Reading a minibinder's interface with SufBD

The target is the SufBD protein from a Clostridia bacterium.

Target sequence: MSGVTKHKVLELLQKDDTDELLCLFDRAPNRVRKYLTMATYAEDDATRKKAVNCFGWLAKKRGMSHPEFFRETIRRHIWAMNDESGNMDWLAPEIIGQIVAAQPRMFEEFASIMIEAALKEPPFYPSLRKAVKLLAGTDKNLIQHQLSRLQELGMINENEAAG

Starting minibinder: MSEEELKEFYIRYLRKQIRVFERLIELGGSEEMEEMLEKAREALANADSLSVSQLVEIVREANRVIHKFLFEKFDDDDDDFDPFELLRRLLRQ

Computed backbone of the complex, before any changes:
Amino acid sequence: MSGVTKHKVLELLQKDDTDELLCLFDRAPNRVRKYLTMATYAEDDATRKKAVNCFGWLAKKRGMSHPEFFRETIRRHIWAMNDESGNMDWLAPEIIGQIVAAQPRMFEEFASIMIEAALKEPPFYPSLRKAVKLLAGTDKNLIQHQLSRLQELGMINENEAAG
Amino acid sequence: MSEEELKEFYIRYLRKQIRVFERLIELGGSEEMEEMLEKAREALANADSLSVSQLVEIVREANRVIHKFLFEKFDDDDDDFDPFELLRRLLRQ
């Protein structure tokens, strides 16, 4: 029987059919991760944004039942950000931010690691700004270790940092 | 970072991407990859006349073509395919 396919995941993502995407995730989590990662390279911005948000939705619904799957997902994106061999995972900060914000008690240690990695390279800054705002809105302590550097770069203002 | 520093950064980035295209074409490539490689080479040759925004868009397009090829080449055989790991291996050779 046909498993989870690229076309099906992209179709459901574009329709915002998150309940059916969750169903596919339960059946084949690795394939859903693969095709969501592919969708973060889509030509249209709306599809890219939906793919990023879907990582957060899946982590919200399945982070507690699949903790190592989401830790591995985060580790792949952190390693991609730190690799100087030309890896171009520019949405990694938002992807990680979405997963951490969905289950902060489970994944909070990755917030500081992601922020530090993203600060090394300008291509990450637009995505980092969005991730930092999401994390601060979830729990201000998640951005505490780099707060003054983030404020200096204009990634978060005094009101957002205070909450 | 100044606009000049950002431009130098993206020029270096584009040179890395050209290397990636060359390695992937050795593995078979595609017509789309060869077309993007030529576009990337032309952009590098004309970098002085391009804005940072134009360079960023070319780098983004090149990135999409690279990842599209990787997913098309390896998609059906590996449910847990990680294109970032493969790229790291290709560039370290």
């Amino acid at each position: 029987m046909s498993g989870v396919t690229k076309h099906k995941v992209l179709e459901l993502l574009q329709k915002d059919d998150t309940d059916e995407l969750l169903c596919l995730f339960d059946r084949a989590p690795n394939r859903v991760r693969k095709y969501l990662t592919m969708a973060t390279y889509a030509e249209d911005d709306a599809t890219r944004k939906k793919a990023v948000n879907c990582f957060g939705w899946l982590a919200k619904k399945r982070g507690m039942s699949h903790p190592e799957f989401f830790r591995e997902t985060i580790r792949r994106h952190i390693w991609a950000m730190n690799d100087e061999s030309g890896n171009m995972d520019w949405l990694a900060p938002e992807i990680i931010g979405q997963i951490v914000a969905a289950q902060p008690r489970m994944f909070e240690e990755f917030a500081s690691i992601m922020i530090e990695a993203a600060l090394k390279e300008p291509p990450f800054y637009p995505s980092l700004r969005k991730a930092v705002k999401l994390l601060a809105g979830t729990d201000k302590n998640l951005i505490q270790h780099q707060l003054s550097r983030l404020q200096e770069l204009g990634m978060i203002n005094e009101n957002e940092a205070a909450g | 970072m100044s606009e000049e520093e950002l431009k130098e950064f993206y020029i270096r980035y584009l040179r890395k991407q050209i290397r990636v295209f060359e390695r992937l074409i050795e593995l078979g490539g595609s017509e789309e990859m060869e077309e993007m490689l030529e576009k990337a080479r032309e952009a590098l040759a004309n970098a002085d006349s391009l804005s940072v925004s134009q360079l960023v868009e070319i780098v983004r397009e090149a990135n999409r073509v690279i990842h599209k090829f990787l997913f098309e080449k390896f998609d059906d055989d590996d449910d847990d395919f990680d294109p970032f790991e493969l790229l790291r291996r290709l560039l370290r050779q």

All structures and effects described here come from computation, not from experiment.

1. Problem: True or false: relative to the starting design, His67Gly in binder helix 3 is predicted to favor binding. Solution: False; predicted binding is essentially unaffected. Histidine rests against target Tyr41, which glycine hardly reaches. Binder Leu87 picks up target Met88, while binder Asp75 loses its salt bridge to target Lys34. The histidine ring seems dispensable here, but the starting sequence remains the working design.

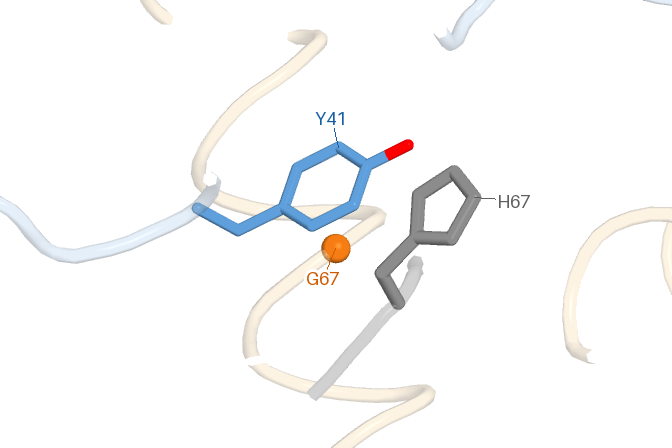
His67Gly beside target Tyr41, with the old side chain gray, the new one orange and target residues blue. Here and below, any dashes link polar atoms that lie close in one sampled model; the text follows the consensus of the predictions, so the two can differ.

2. Problem: Describe the predicted binding consequence of Phe71Leu in helix 3 with Asp79Glu in the following loop. Solution: Decline. Phenylalanine spans target Lys34, Thr37 and Met38, whereas the smaller leucine reaches only Met38. Glutamate keeps the negative charge but loses aspartate's salt bridge to target Arg31. Either loss could be responsible, and both mutations are dropped.

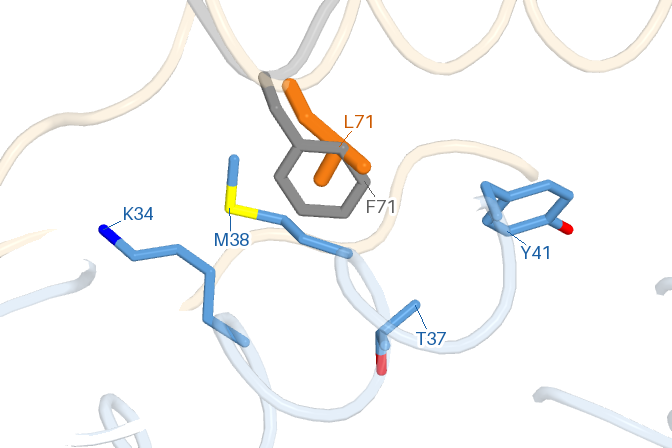
Phe71Leu with target Lys34, Thr37, Met38 and Tyr41.

3. Problem: Would His67Asp and Phe71Tyr, both in helix 3, be worth keeping? Solution: No, predicted binding declines sharply. Aspartate still touches target Tyr41 and hydrogen-bonds to target Asn87. Tyrosine retains target Met38 but leaves Lys34 and Thr37 for Lys6 and Leu10. Binder Asn63 also loses its hydrogen bond to the target Met88 backbone. These changes suggest a shifted binder, though neither mutation can be blamed alone.

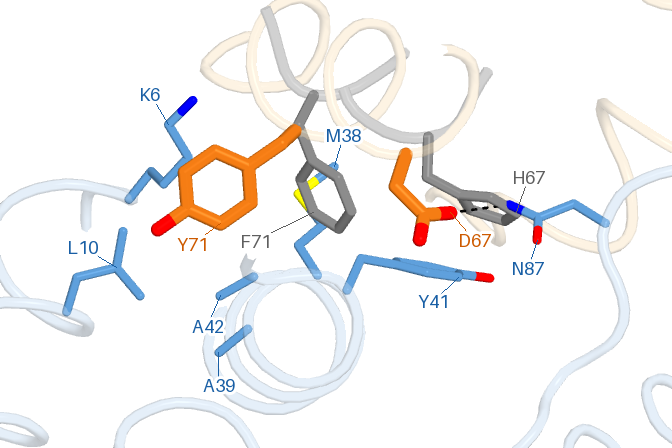
His67Asp and Phe71Tyr, with the old binder overlaid on the new pose, near target Lys6, Leu10, Met38, Tyr41 and Asn87.

4. Problem: Should Phe84Trp, in helix 4, be considered a downgrade from the working design? Solution: No, it is a predicted upgrade. Tryptophan preserves phenylalanine's contacts with target Tyr41, Ala80 and Asp89, extends to Thr37 and His77, and hydrogen-bonds to Tyr41. The site plausibly suits a ring that can both pack and donate a hydrogen bond. This variant becomes the working design.

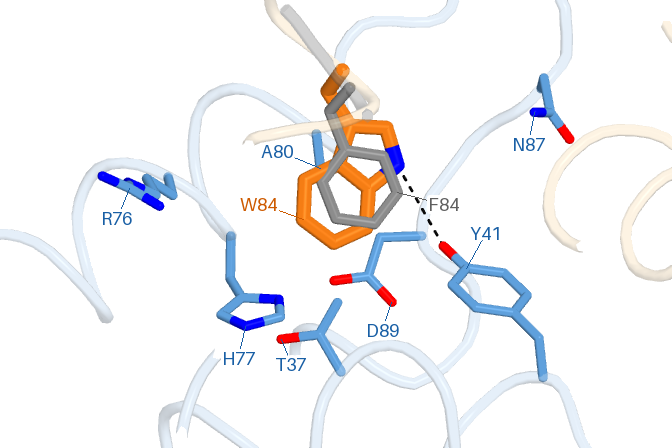
Phe84Trp among target Thr37, Tyr41, His77, Ala80 and Asp89.

5. Problem: Estimate whether Phe9Tyr, in helix 1, improves, impairs or maintains binding. Solution: It likely improves binding, by prediction. Both rings lie against target Glu121, Pro122 and Pro123, but tyrosine adds a hydrogen bond to Glu121. Its hydroxyl probably supplies a polar partner without sacrificing packing. Nearby, binder Tyr13 gains hydrogen bonds to target Trp90 and the Met88 backbone. The mutation is carried forward.

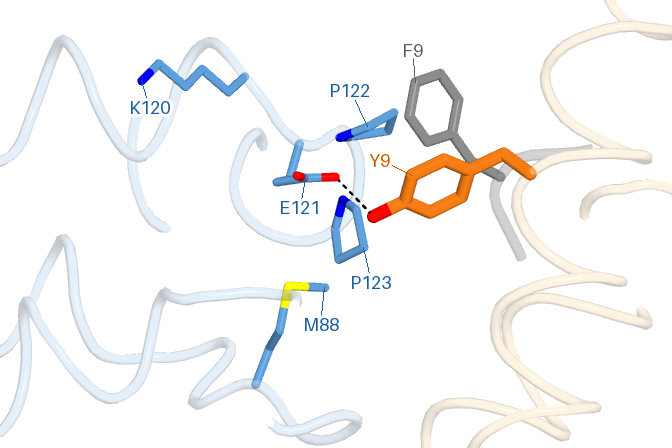
Phe9Tyr against target Glu121, Pro122 and Pro123.

6. Problem: Predict the consequence of Val59Ala with Lys68Arg, both in helix 3, for target engagement. Solution: Probably stronger engagement. Alanine touches target Trp90, as valine does. Lysine has no lasting target contact, whereas arginine forms a salt bridge with target Glu43 and a hydrogen bond to the Tyr41 backbone. Binder Arg88 also pairs with target Asp83, although binder Trp84 loses its hydrogen bond. Arginine's broad charged group offers a tempting explanation, but neither mutation is tested alone. Both join the working design.

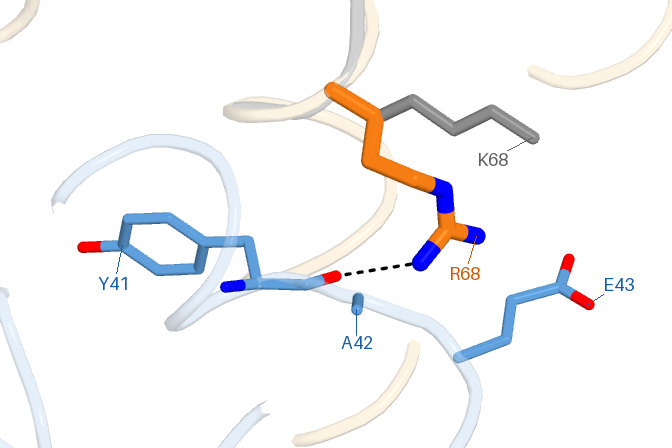
Lys68Arg near target Tyr41, Ala42 and Glu43.

7. Problem: True or false: Arg64Leu, in helix 3, is expected to favor binding. Solution: False; predicted binding stays about the same. Binder Arg64 sits close to target Arg48, positive against positive. Leucine removes that pairing and contacts both Arg48 and Tyr41 of the target. The contacts do not explain why this brings no benefit, and arginine stays.

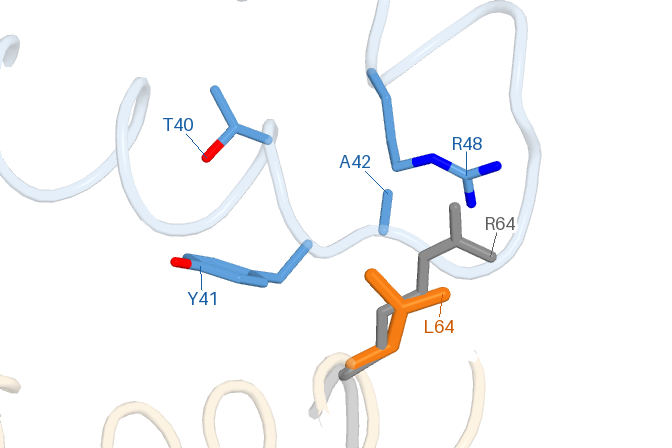
Arg64Leu near target Tyr41 and Arg48.

8. Problem: What is the predicted binding consequence of Asn63Tyr in helix 3? Solution: None. Asparagine's hydrogen bond to the target Met88 backbone gives way to ring packing against target Tyr41 and Trp90. Meanwhile, a hydrogen bond to Tyr41 is lost by binder His67 and regained by binder Trp84. Gains and losses may cancel, and the working design keeps asparagine.

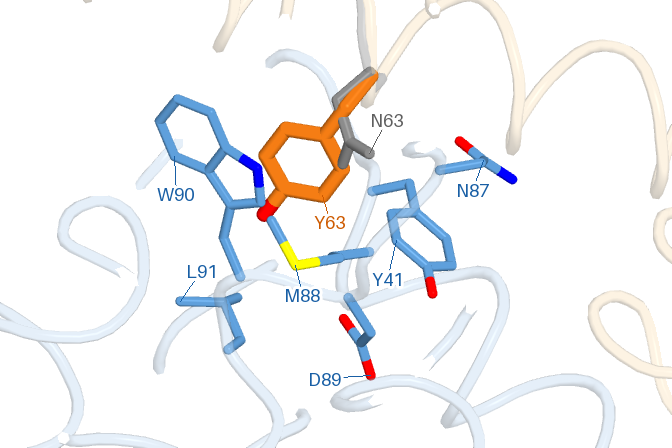
Asn63Tyr with target Tyr41, Met88 and Trp90.

9. Problem: If Arg60Lys were adopted in helix 3, would it be worth keeping? Solution: Not especially; predicted binding barely changes. Both long, positive side chains lie against target Trp90, so arginine's particular head group appears unnecessary. The mutation is set aside.

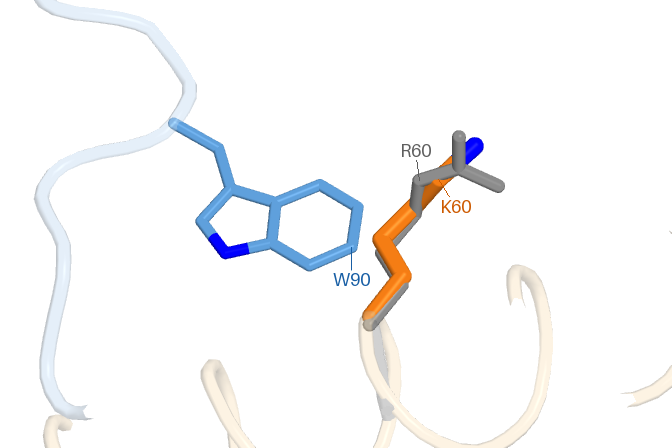
Arg60Lys beside target Trp90.

10. Problem: Is Leu87Ala, in helix 4, a downgrade from the working design? Solution: No, it is predicted to be a lateral move. Leucine leans on target Asn87, which alanine only grazes. Binder Arg88 loses its salt bridge to target Asp83, while binder Trp84 recovers its hydrogen bond to target Tyr41. Leucine seems to contribute little against this polar neighbor, but it is retained.

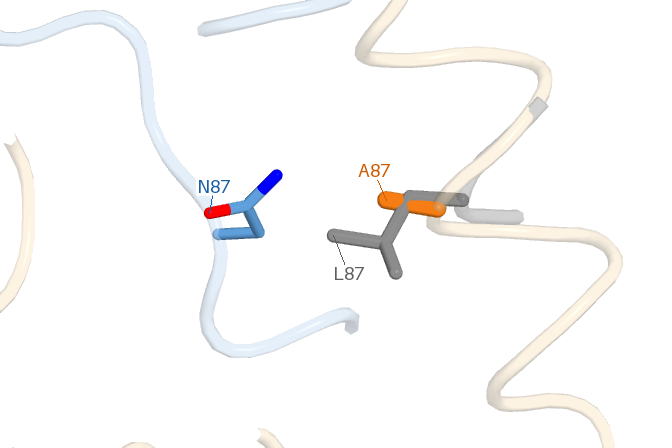
Leu87Ala beside target Asn87.

11. Problem: Estimate whether Asp75Ala with Asp76Glu, in the loop after helix 3, improves, impairs or maintains binding. Solution: Predicted binding likely improves. Alanine gives up aspartate's salt bridges to target Lys6 and Lys34, keeping the hydrogen bond from its own backbone to Lys34. Position 76 goes from no stable contact to brushing Lys34. Farther off, binder Trp84 gains a hydrogen bond to target Tyr41 and packing on Arg76, but that hydrogen bond also returns in variants that bring no benefit. The contacts leave the gain unexplained. Both mutations are carried forward.

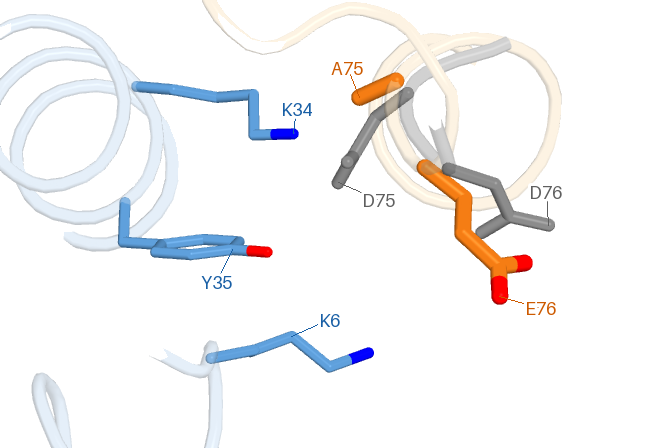
Asp75Ala and Asp76Glu near target Lys6, Lys34 and Tyr35.

12. Problem: Predict how Val56Leu in helix 3 with Leu87Tyr in helix 4 affects target engagement. Solution: Probably weaker engagement. Position 56 touches target Trp90 either way, while tyrosine leaves target Asn87 and scarcely meets Ser85. Binder Arg68 also loses its salt bridge to target Glu43. Since alanine is tolerated at 87, added bulk at either position is a likelier cause than the lost Asn87 contact. Neither mutation is kept.

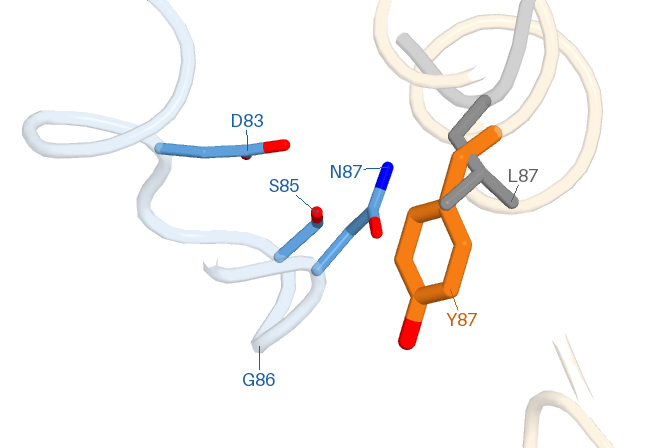
Leu87Tyr by target Asp83, Ser85, Gly86 and Asn87.

13. Problem: True or false: in the present working design, Arg60Lys is predicted to favor binding. Solution: False; the prediction is again about level. Lysine takes over arginine's packing against target Trp90, with small contact changes elsewhere. The two appear interchangeable at this helix 3 position, and arginine remains.

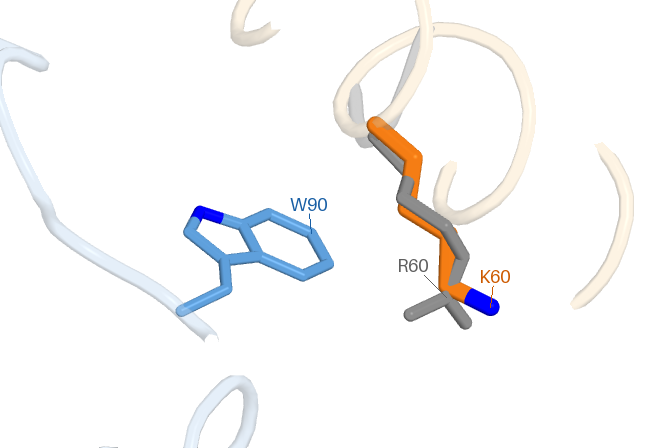
Arg60Lys against target Trp90.

14. Problem: Give a verdict on the predicted binding consequence of Trp84His in helix 4. Solution: None. Histidine loses tryptophan's reach to target Thr37, Arg76 and His77, yet still packs against Ala80 and Asp89 and hydrogen-bonds to Tyr41. This suggests that tryptophan's earlier advantage owes more to a polar ring nitrogen than to size. Tryptophan stays in the working design.

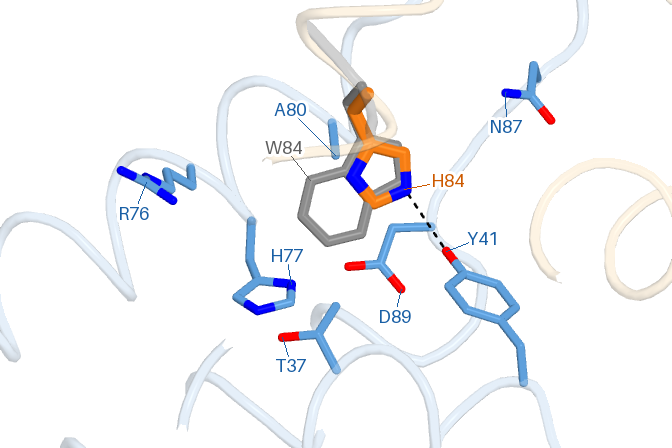
Trp84His among target Thr37, Tyr41, Arg76, His77, Ala80 and Asp89.

15. Problem: Would Asn63Ala in helix 3 with Phe81Asp in the loop before helix 4 be worth adopting? Solution: No, predicted binding falls steeply. Alanine still touches target Trp90 but loses the hydrogen bond to the Met88 backbone. Position 81 trades ring packing on target Lys34 for a hydrogen bond from its backbone to target Arg76, and binder Asp82 loses its salt bridge to Arg76. Tyrosine at 63 forfeits the same Met88 bond at no net cost, which casts suspicion on Phe81Asp. However, tyrosine supplies packing that alanine cannot, so the cause remains open. Both mutations are dropped.

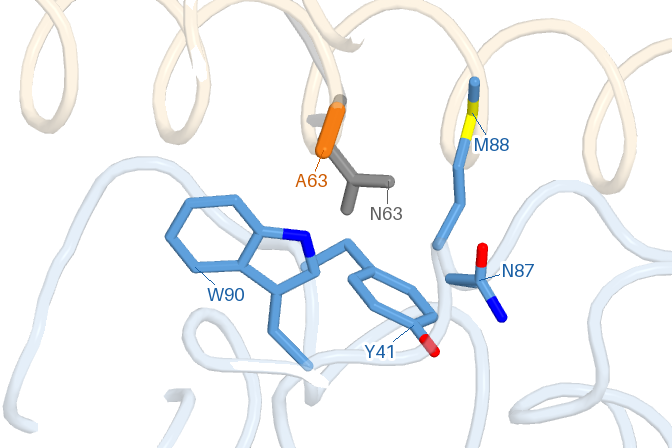
Asn63Ala near target Tyr41, Asn87, Met88 and Trp90.

The best design overall is variant 11, which carries Phe9Tyr, Val59Ala, Lys68Arg, Asp75Ala, Asp76Glu and Phe84Trp. It is predicted to bind far better than the starting design, with a confidently modelled interface.

Final minibinder: MSEEELKEYYIRYLRKQIRVFERLIELGGSEEMEEMLEKAREALANADSLSVSQLVEIAREANRVIHRFLFEKFAEDDDDFDPWELLRRLLRQ

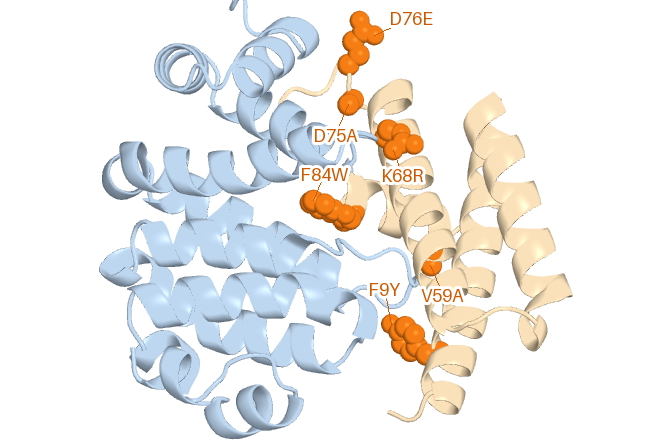
The whole final complex, with the target pale blue, the binder pale orange and side chains that differ from the start as orange spheres.

What does this target want? The predictions most clearly favor aromatic rings that also hydrogen-bond: tyrosine at binder position 9, facing target Glu121 and the adjacent prolines, and tryptophan or histidine at 84, facing target Tyr41. On evidence from paired mutations, they also favor arginine at 68 opposite target Glu43, phenylalanine at 71 and 81 against target Lys34, and alanine at 75 with glutamate at 76. In the final model, binder Tyr13 packs on target Met88 and Trp90, while binder Asp79, Asp80 and Asp82 pair with the positive patch of target Arg31, Arg33 and Arg76.

Binder positions 60, 63, 64, 67 and 87 each tolerate a substitution without predicted gain. The predictions disfavor the combinations that replace Phe71 or Phe81, or that enlarge positions 56 and 87 together.